Biochemist: The target is an HMA domain-containing protein from Bacteria candidate phyla, possibly just one domain of it: MKIQWTIDKMKCDGCVETIAQALLLVDGLSDVTVDLNSKSVAFTADHQAAVDAARQALQAAGFPARG

The starting antibody Fv, numbered sequentially along each chain, is: VH: QVQLQQSGPEVVKPGASVKMSCKASGYDFTDYYMHWVRQKPGQGLDWIGYINPYDGDTDYDEKFKGKATLTSDTSTSTAYMELSSLRSEDTAVYYCARGLSPTRPLSYLPYWGQGTLVTVSS VL: DIVMTQSPDSLAVSLGERVTMNCKSSQSLFDSRFNGNKLAWYQQKPGQSPKLLIYWGFIRYSGVPDRFSGSGSGTDFTLTISSVQAEDVAVYYCQQIYSGPTFGGGTKLEIK

Computed backbone of the complex, before any changes:
Amino acid sequence: MKIQWTIDKMKCDGCVETIAQALLLVDGLSDVTVDLNSKSVAFTADHQAAVDAARQALQAAGFPARG
Amino acid sequence: QVQLQQSGPEVVKPGASVKMSCKASGYDFTDYYMHWVRQKPGQGLDWIGYINPYDGDTDYDEKFKGKATLTSDTSTSTAYMELSSLRSEDTAVYYCARGLSPTRPLSYLPYWGQGTLVTVSS
Amino acid sequence: DIVMTQSPDSLAVSLGERVTMNCKSSQSLFDSRFNGNKLAWYQQKPGQSPKLLIYWGFIRYSGVPDRFSGSGSGTDFTLTISSVQAEDVAVYYCQQIYSGPTFGGGTKLEIK
């Protein structure tokens, strides 16, 4: 499953690092990109549970996703 | 628009010192550590050290202690490296590079200056 | 110091080929506090400064084409280019930041 979300609060390189660290906690993600210029995250997830976990991890880190 | 503009090439004799600059723009200079990296001709990359422009805190790889001195000037958003007691084996390109994370001194390096060539020639 | 060993030293491939290159560290780069490996990959094209490609072992940095991917864990890491382009001619370096940073010796990629 290919996912691409917008992260409206992604404003600086510190945000990029925090978002990356949050996604590290989620099993089943591959092909991960965190792009500051477009304020987006993209990844491939093994299962829907990994997608749900990624959304929850980003929200818990203070970077809720749209999409 | 993060940019790191380094000073021009230097040709010096053995035993001399050289001080090079790295002018930062496009971000708040004091929010991020500045790193320095050496690349000898035809060789790989050697980490030299970092400076935190906020408080002047520095750390160096052991082989550069006593050789390199890192300073910064917040009023001009410029980092400096001075190399002392130069020898022919110090001939290299020297890069400044800005860290990704403002909260960690050791960080991945997304932004690099163009490099300063220092040539030590008798 | 953590020693970083890259292989091969160089390789030459045709356009569109899949390429892998390896990086081995003398000790584990896994940091359990972050659930991640403190490993980066850089690209240095001829006459240019290094460019960050991959960090945390597998996360692609902003603006890096998706043909670049990182994998591996612990002490063994791989950079893959799924379909090599002419602009990929460069030397590729791995770097650890688990401790005082060290770089691998590099892998030079050429196009036949």

Structural biologist: Every structure and outcome here comes from computation, and none from measurement.

Biochemist: What happens with arginine in place of light-chain Tyr55, in the framework?

Structural biologist: Predicted affinity is far lower. The tyrosine rests against Ala20 in the target's helix, which may be a poor setting for a charge. The candidate cannot be placed reliably on the target, so its contacts are unknown.

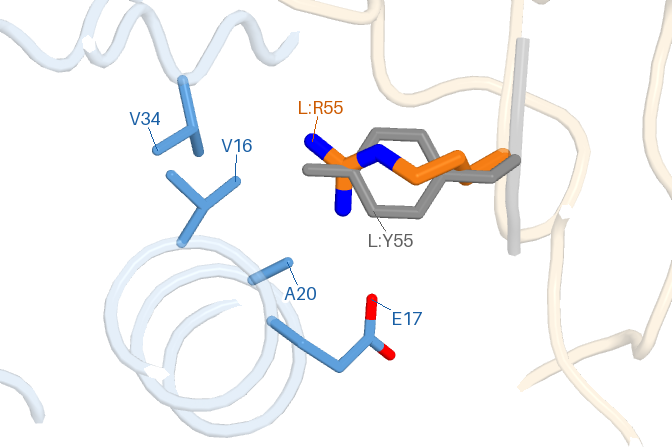
Arginine (orange) in place of light-chain Tyr55 (gray), with target Val16, Glu17, Ala20 and Val34 (blue). Dashes in these pictures mark polar contacts in a single prediction; the text goes by what most predictions agree on, which may be fewer bonds.

Biochemist: And tyrosine in place of heavy-chain Pro102, with valine and phenylalanine in place of light-chain Tyr55 and Arg60?

Structural biologist: That comes out far behind the start in the prediction. Originally, Pro102 in CDR-H3 touches target Gly14, Tyr55 touches target Ala20, and Arg60 in CDR-L2 forms a salt bridge with target Asp31. No trustworthy complex emerges, and no single substitution can be blamed.

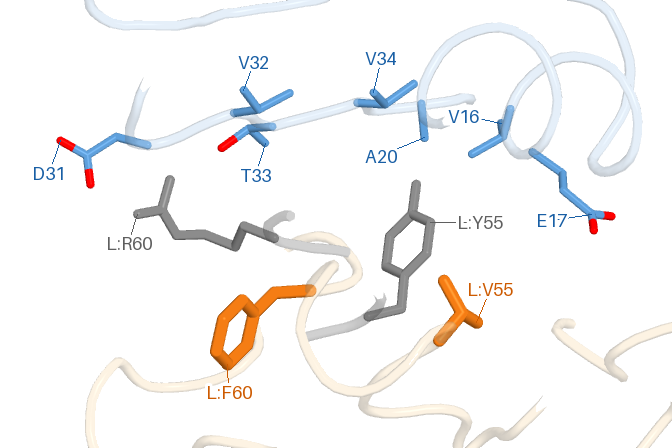
Valine and phenylalanine in place of light-chain Tyr55 and Arg60, with target Ala20, Asp31 and Thr33.

Biochemist: What about serine in place of heavy-chain Tyr54, with lysine and serine in place of light-chain Asn35 and Pro101?

Structural biologist: The combination is computed to be favorable, and all three are kept. In CDR-L1, Asn35 hydrogen-bonds to the backbone of target Leu24, whereas lysine lies against target Leu25. The other positions, in CDR-H2 and CDR-L3, have no persistent target contact before or after, though either could contribute indirectly.

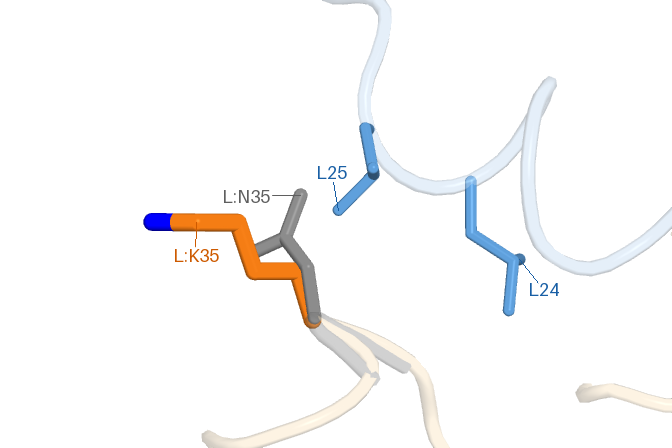
Lysine in place of light-chain Asn35, with target Leu24 and Leu25.

Biochemist: How does phenylalanine fare in place of light-chain Tyr55?

Structural biologist: This candidate is predicted to bind more tightly and becomes the best design so far. The ring now reaches target Val16 as well as Ala20, suggesting that this nonpolar patch prefers it without the hydroxyl. Nearby, light-chain Tyr61 gains a hydrogen bond to target Asp13, and light-chain Ser62 pairs backbones with target Val34.

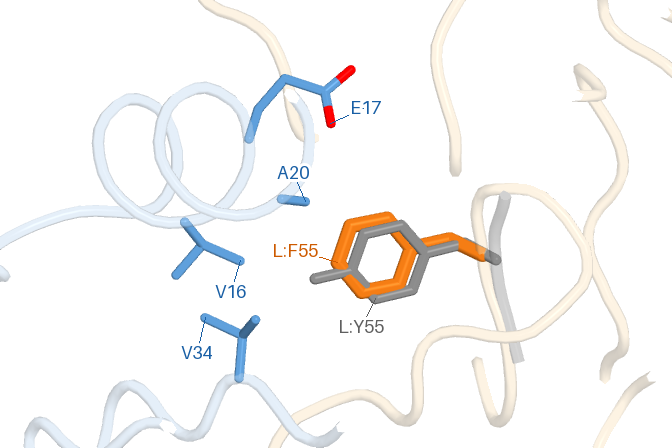
Phenylalanine in place of light-chain Tyr55, with target Val16 and Ala20.

Biochemist: And isoleucine and phenylalanine in place of heavy-chain Leu100 and Tyr108, plus serine in place of light-chain Trp56?

Structural biologist: Together they are predicted to be very harmful. In CDR-H3, Leu100 covers target Asp13, Val16 and Glu17, but isoleucine retains only Asp13; either ring at 108 merely grazes Glu17. Serine in CDR-L2 gives up tryptophan's hydrogen bond to target Glu17 and nearly all its packing along the helix. Both losses could matter.

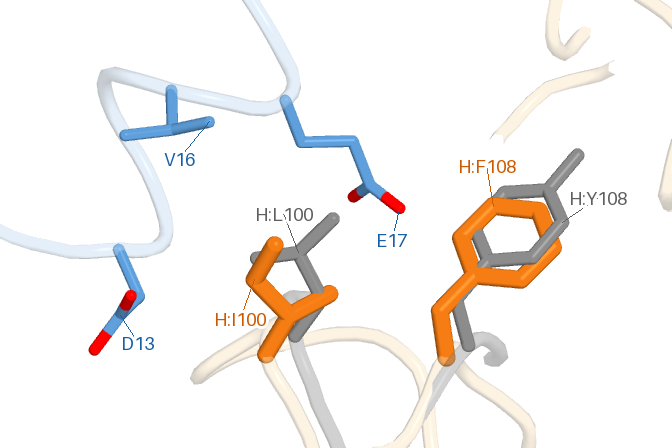
Isoleucine and phenylalanine in place of heavy-chain Leu100 and Tyr108, with target Asp13, Val16 and Glu17.

Biochemist: What does tyrosine do in place of light-chain Phe34?

Structural biologist: Predicted affinity is about the same, so phenylalanine stays. Either CDR-L1 ring leans on target Gln21, and the hydroxyl finds no evident partner.

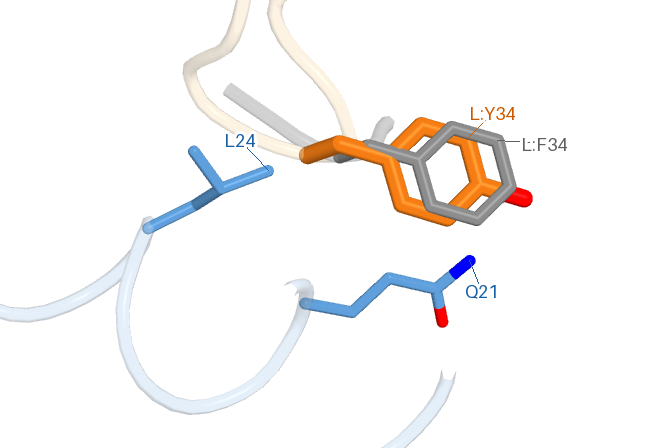
Tyrosine in place of light-chain Phe34, with target Gln21 and Leu24.

Biochemist: And tyrosine in place of light-chain Phe58, in CDR-L2?

Structural biologist: It is predicted to be harmless but no help, and is not kept. Both rings sit against target Leu24 and Val32, so the nonpolar packing appears preserved.

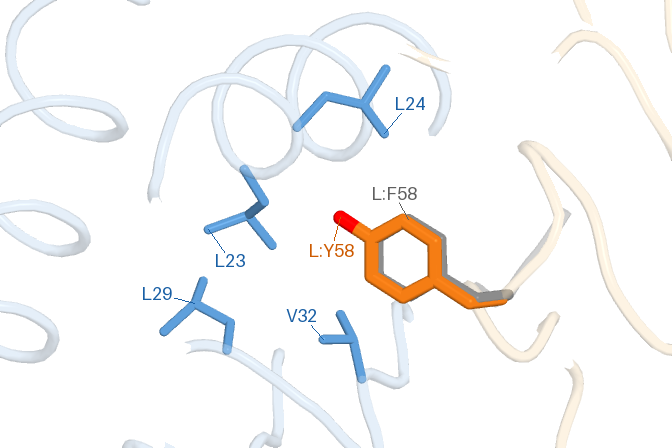
Tyrosine in place of light-chain Phe58, with target Leu24 and Val32.

Biochemist: Suppose that same tyrosine comes with arginine in place of heavy-chain Tyr32 and valine in place of light-chain Ile59?

Structural biologist: Then the candidate is predicted to bind much more weakly. Arginine in CDR-H1 forms a salt bridge with target Asp13, but sacrifices Tyr32's packing there and its hydrogen bond to the target's Gly14 backbone. Hydrogen bonds from heavy-chain Tyr111 and light-chain Trp56 also vanish. Valine keeps isoleucine's contacts with target Ala20 and Val32, so suspicion falls on arginine, although it is not isolated.

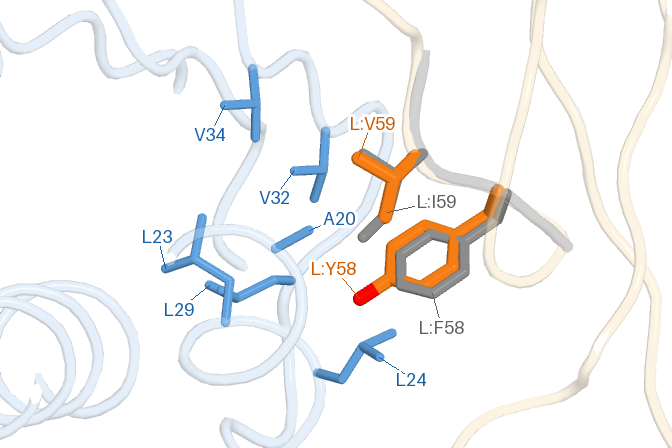
Tyrosine and valine in place of light-chain Phe58 and Ile59, with target Ala20, Leu24 and Val32.

Biochemist: What about glycine in place of heavy-chain Arg104?

Structural biologist: It comes out level in the prediction, and arginine remains. A salt bridge from CDR-H3 to target Glu17 disappears, so that pair apparently adds little, or new packing by heavy-chain Ser101 on the same glutamate compensates.

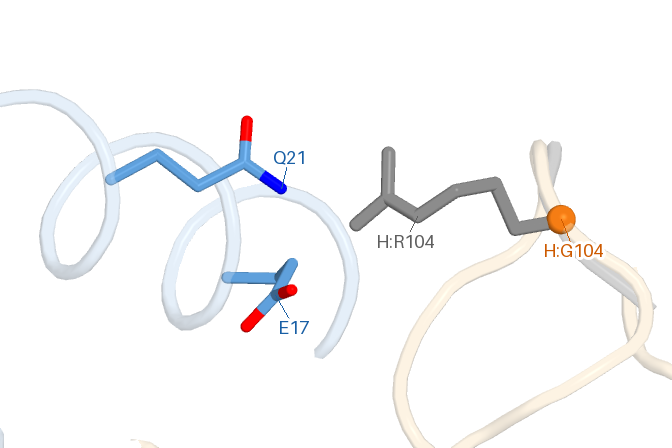
Glycine in place of heavy-chain Arg104, with target Glu17 and Gln21.

Biochemist: And asparagine in place of heavy-chain Leu100?

Structural biologist: That is computed to be strongly unfavorable. Asparagine holds on to target Asp13 but loses Val16 and Glu17, while heavy-chain Tyr32 and Pro102 and light-chain Phe55 also lose helix contacts. Leucine's nonpolar branch probably seats this region in a way that a similarly sized amide cannot.

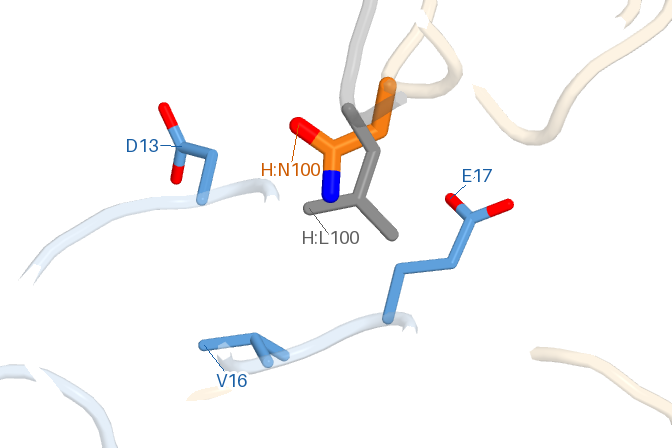
Asparagine in place of heavy-chain Leu100, with target Asp13, Val16 and Glu17.

Biochemist: How does methionine fare in place of light-chain Arg60?

Structural biologist: Predicted affinity is lower. Backbone hydrogen bonds to target Val32 and Val34 survive, and methionine lies along target Asp31 and Thr33. However, it replaces neither arginine's salt bridge to the aspartate nor its hydrogen bond to the threonine, which likely explains the cost.

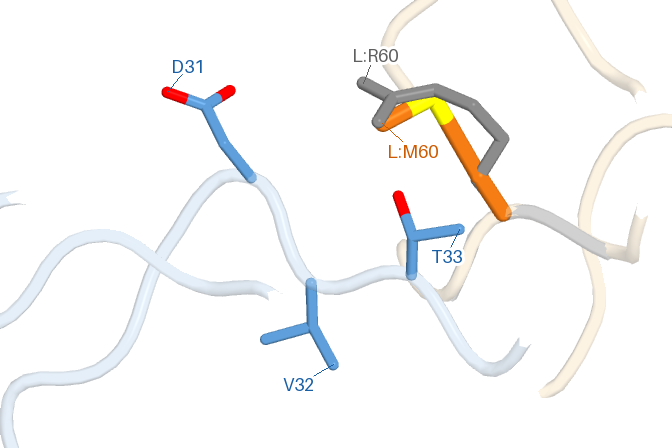
Methionine in place of light-chain Arg60, with target Asp31, Val32 and Thr33.

Biochemist: What about glycine in place of heavy-chain Leu100, with lysine and aspartate in place of light-chain Arg60 and Ser62?

Structural biologist: This candidate falls far behind in the prediction. Glycine removes leucine's packing on the helix, and lysine, although positive, fails to keep the bridge to target Asp31. Aspartate in CDR-L2 gains hydrogen bonds to target Asn37 but puts a negative charge beside target Asp35, where serine was neutral. Any of these could contribute.

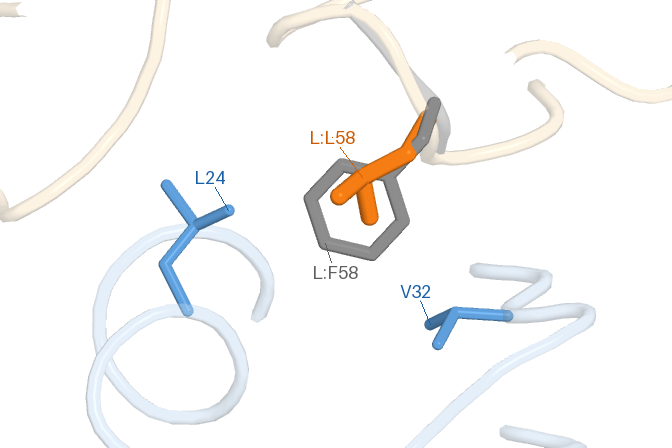
Leucine in place of light-chain Phe58, with target Leu24 and Val32.

Biochemist: Before that candidate comes one with phenylalanine and histidine in place of heavy-chain Tyr108 and Pro110, plus leucine in place of light-chain Phe58. How does it compare with the same best design so far?

Structural biologist: It is predicted to be harmful. Leucine only brushes target Leu24 and Val32, where the ring packed. In CDR-H3, position 108 still grazes target Glu17, and histidine loses proline's faint touch on target Asp13. Light-chain Ser62 and Gly63 also lose hydrogen bonds, so the cause remains unresolved.

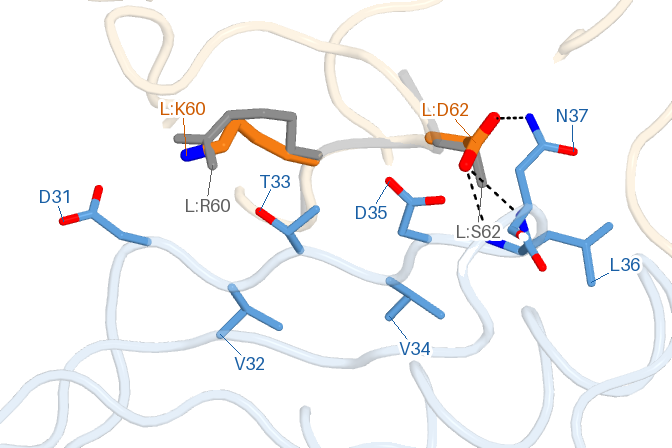
Lysine and aspartate in place of light-chain Arg60 and Ser62, with target Asp31, Asp35 and Asn37.

Biochemist: And valine in place of light-chain Arg60?

Structural biologist: Predicted binding is much weaker. Again the backbone pairing persists while the side-chain bonds to target Asp31 and Thr33 go. Unlike methionine, valine does not even pack against that aspartate, suggesting that reach matters alongside charge.

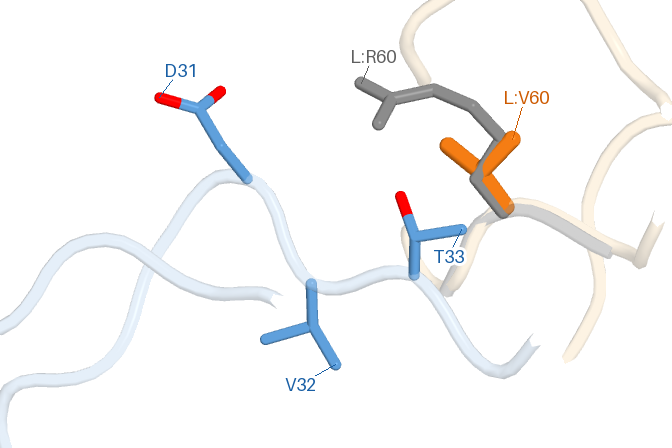
Valine in place of light-chain Arg60, with target Asp31, Val32 and Thr33.

Biochemist: What does arginine do in place of light-chain Phe58?

Structural biologist: It comes out ahead in the prediction and is carried forward. Ring packing on target Leu24 and Val32 gives way to a hydrogen bond with the backbone of Leu29, in a target loop. Light-chain Ile59 picks up target Leu24, and light-chain Ser62 gains hydrogen bonds to target Asp35 and Asn37. A long donor plausibly suits the edge of this nonpolar patch.

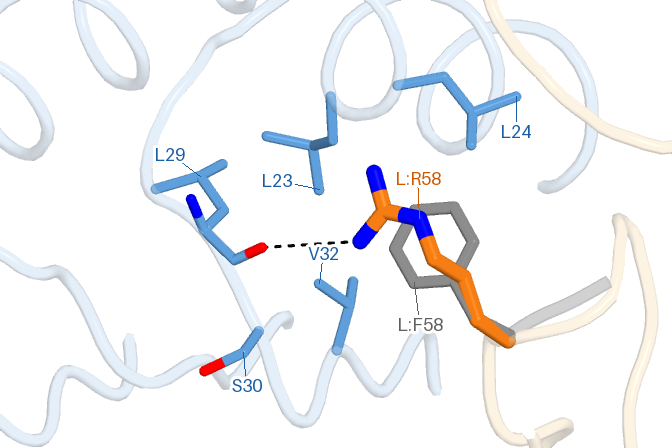
Arginine in place of light-chain Phe58, with target Leu24, Leu29 and Val32.

Biochemist: How about threonine and phenylalanine in place of heavy-chain Arg104 and Leu109, with alanine in place of light-chain Tyr61?

Structural biologist: The set is computed to be neutral and is not adopted. Arg104 by now only skims target Glu17 and Gln21, and neither new CDR-H3 residue engages the target. Alanine in CDR-L2 loses tyrosine's hydrogen bond to target Asp13, which seems dispensable or offset by contacts gained elsewhere.

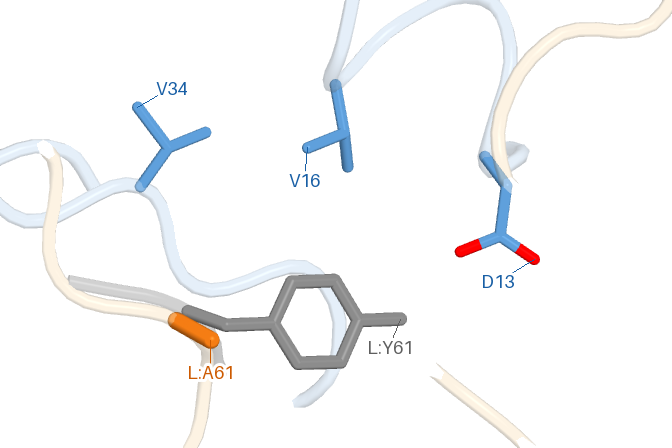
Alanine in place of light-chain Tyr61, with target Asp13, Val16 and Val34.

Biochemist: And glycine in place of heavy-chain Ser101, with asparagine and arginine in place of light-chain Tyr61 and Ser62?

Structural biologist: Predicted affinity is far lower. Arginine keeps the backbone pairing with target Val34 but loses serine's hydrogen bonds to target Asp35, Leu36 and Asn37. Asparagine drops the bond to target Asp13, and glycine loses a marginal CDR-H3 contact with target Glu17. Since the previous candidate tolerates losing Tyr61, arginine is the likeliest cause, though unproven.

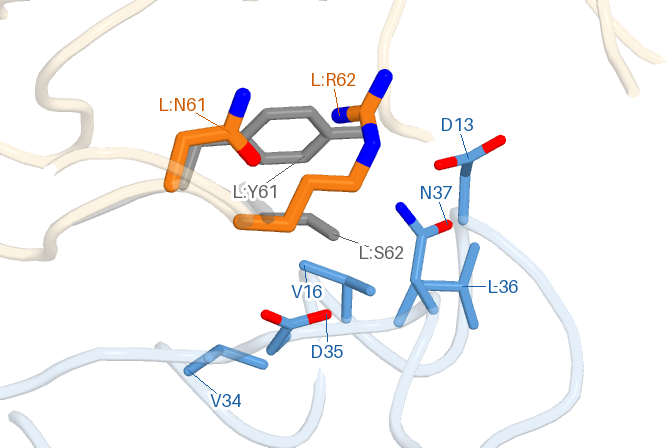
Asparagine and arginine in place of light-chain Tyr61 and Ser62, with target Asp13, Asp35 and Asn37.

Biochemist: Which design is best overall?

Structural biologist: The one with heavy-chain Ser54 and light-chain Lys35, Phe55, Arg58 and Ser101, predicted to bind far more tightly than the start: VH: QVQLQQSGPEVVKPGASVKMSCKASGYDFTDYYMHWVRQKPGQGLDWIGYINPSDGDTDYDEKFKGKATLTSDTSTSTAYMELSSLRSEDTAVYYCARGLSPTRPLSYLPYWGQGTLVTVSS VL: DIVMTQSPDSLAVSLGERVTMNCKSSQSLFDSRFKGNKLAWYQQKPGQSPKLLIFWGRIRYSGVPDRFSGSGSGTDFTLTISSVQAEDVAVYYCQQIYSGSTFGGGTKLEIK

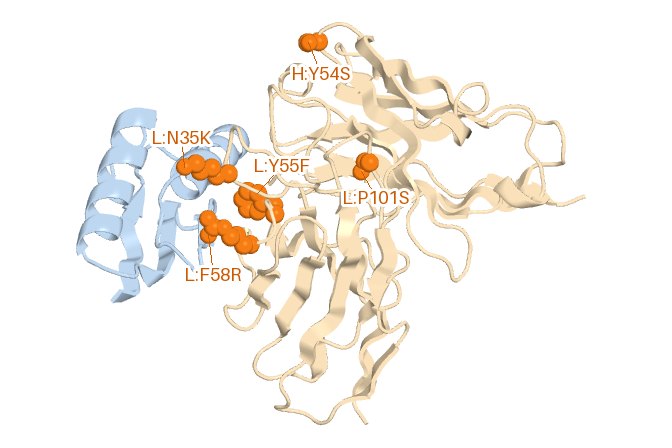
The final complex, with the target pale blue, the binder pale orange and substituted side chains as orange spheres.

Biochemist: So what does this target want from a binder?

Structural biologist: Along its helix, the predictions favor nonpolar packing from heavy-chain Leu100 and light-chain Phe55, with light-chain Trp56 and Ile59 alongside. Heavy-chain Tyr32, Arg98 and Tyr111 surround target Asp13 with packing, a salt bridge and a hydrogen bond.

Along its strand and adjoining loops, they favor CDR-L2 backbone pairing supported by polar side chains: light-chain Arg58 reaching the target's Leu29 backbone, Arg60 bridging to target Asp31, and a small, neutral Ser62 beside target Asp35.

They disfavor arginine at light-chain 55, asparagine at heavy-chain 100 and nonpolar replacements for light-chain Arg60. Less certainly, because those substitutions come in groups, they argue against shrinking light-chain Trp56 or putting a charge at light-chain 62 or heavy-chain 32.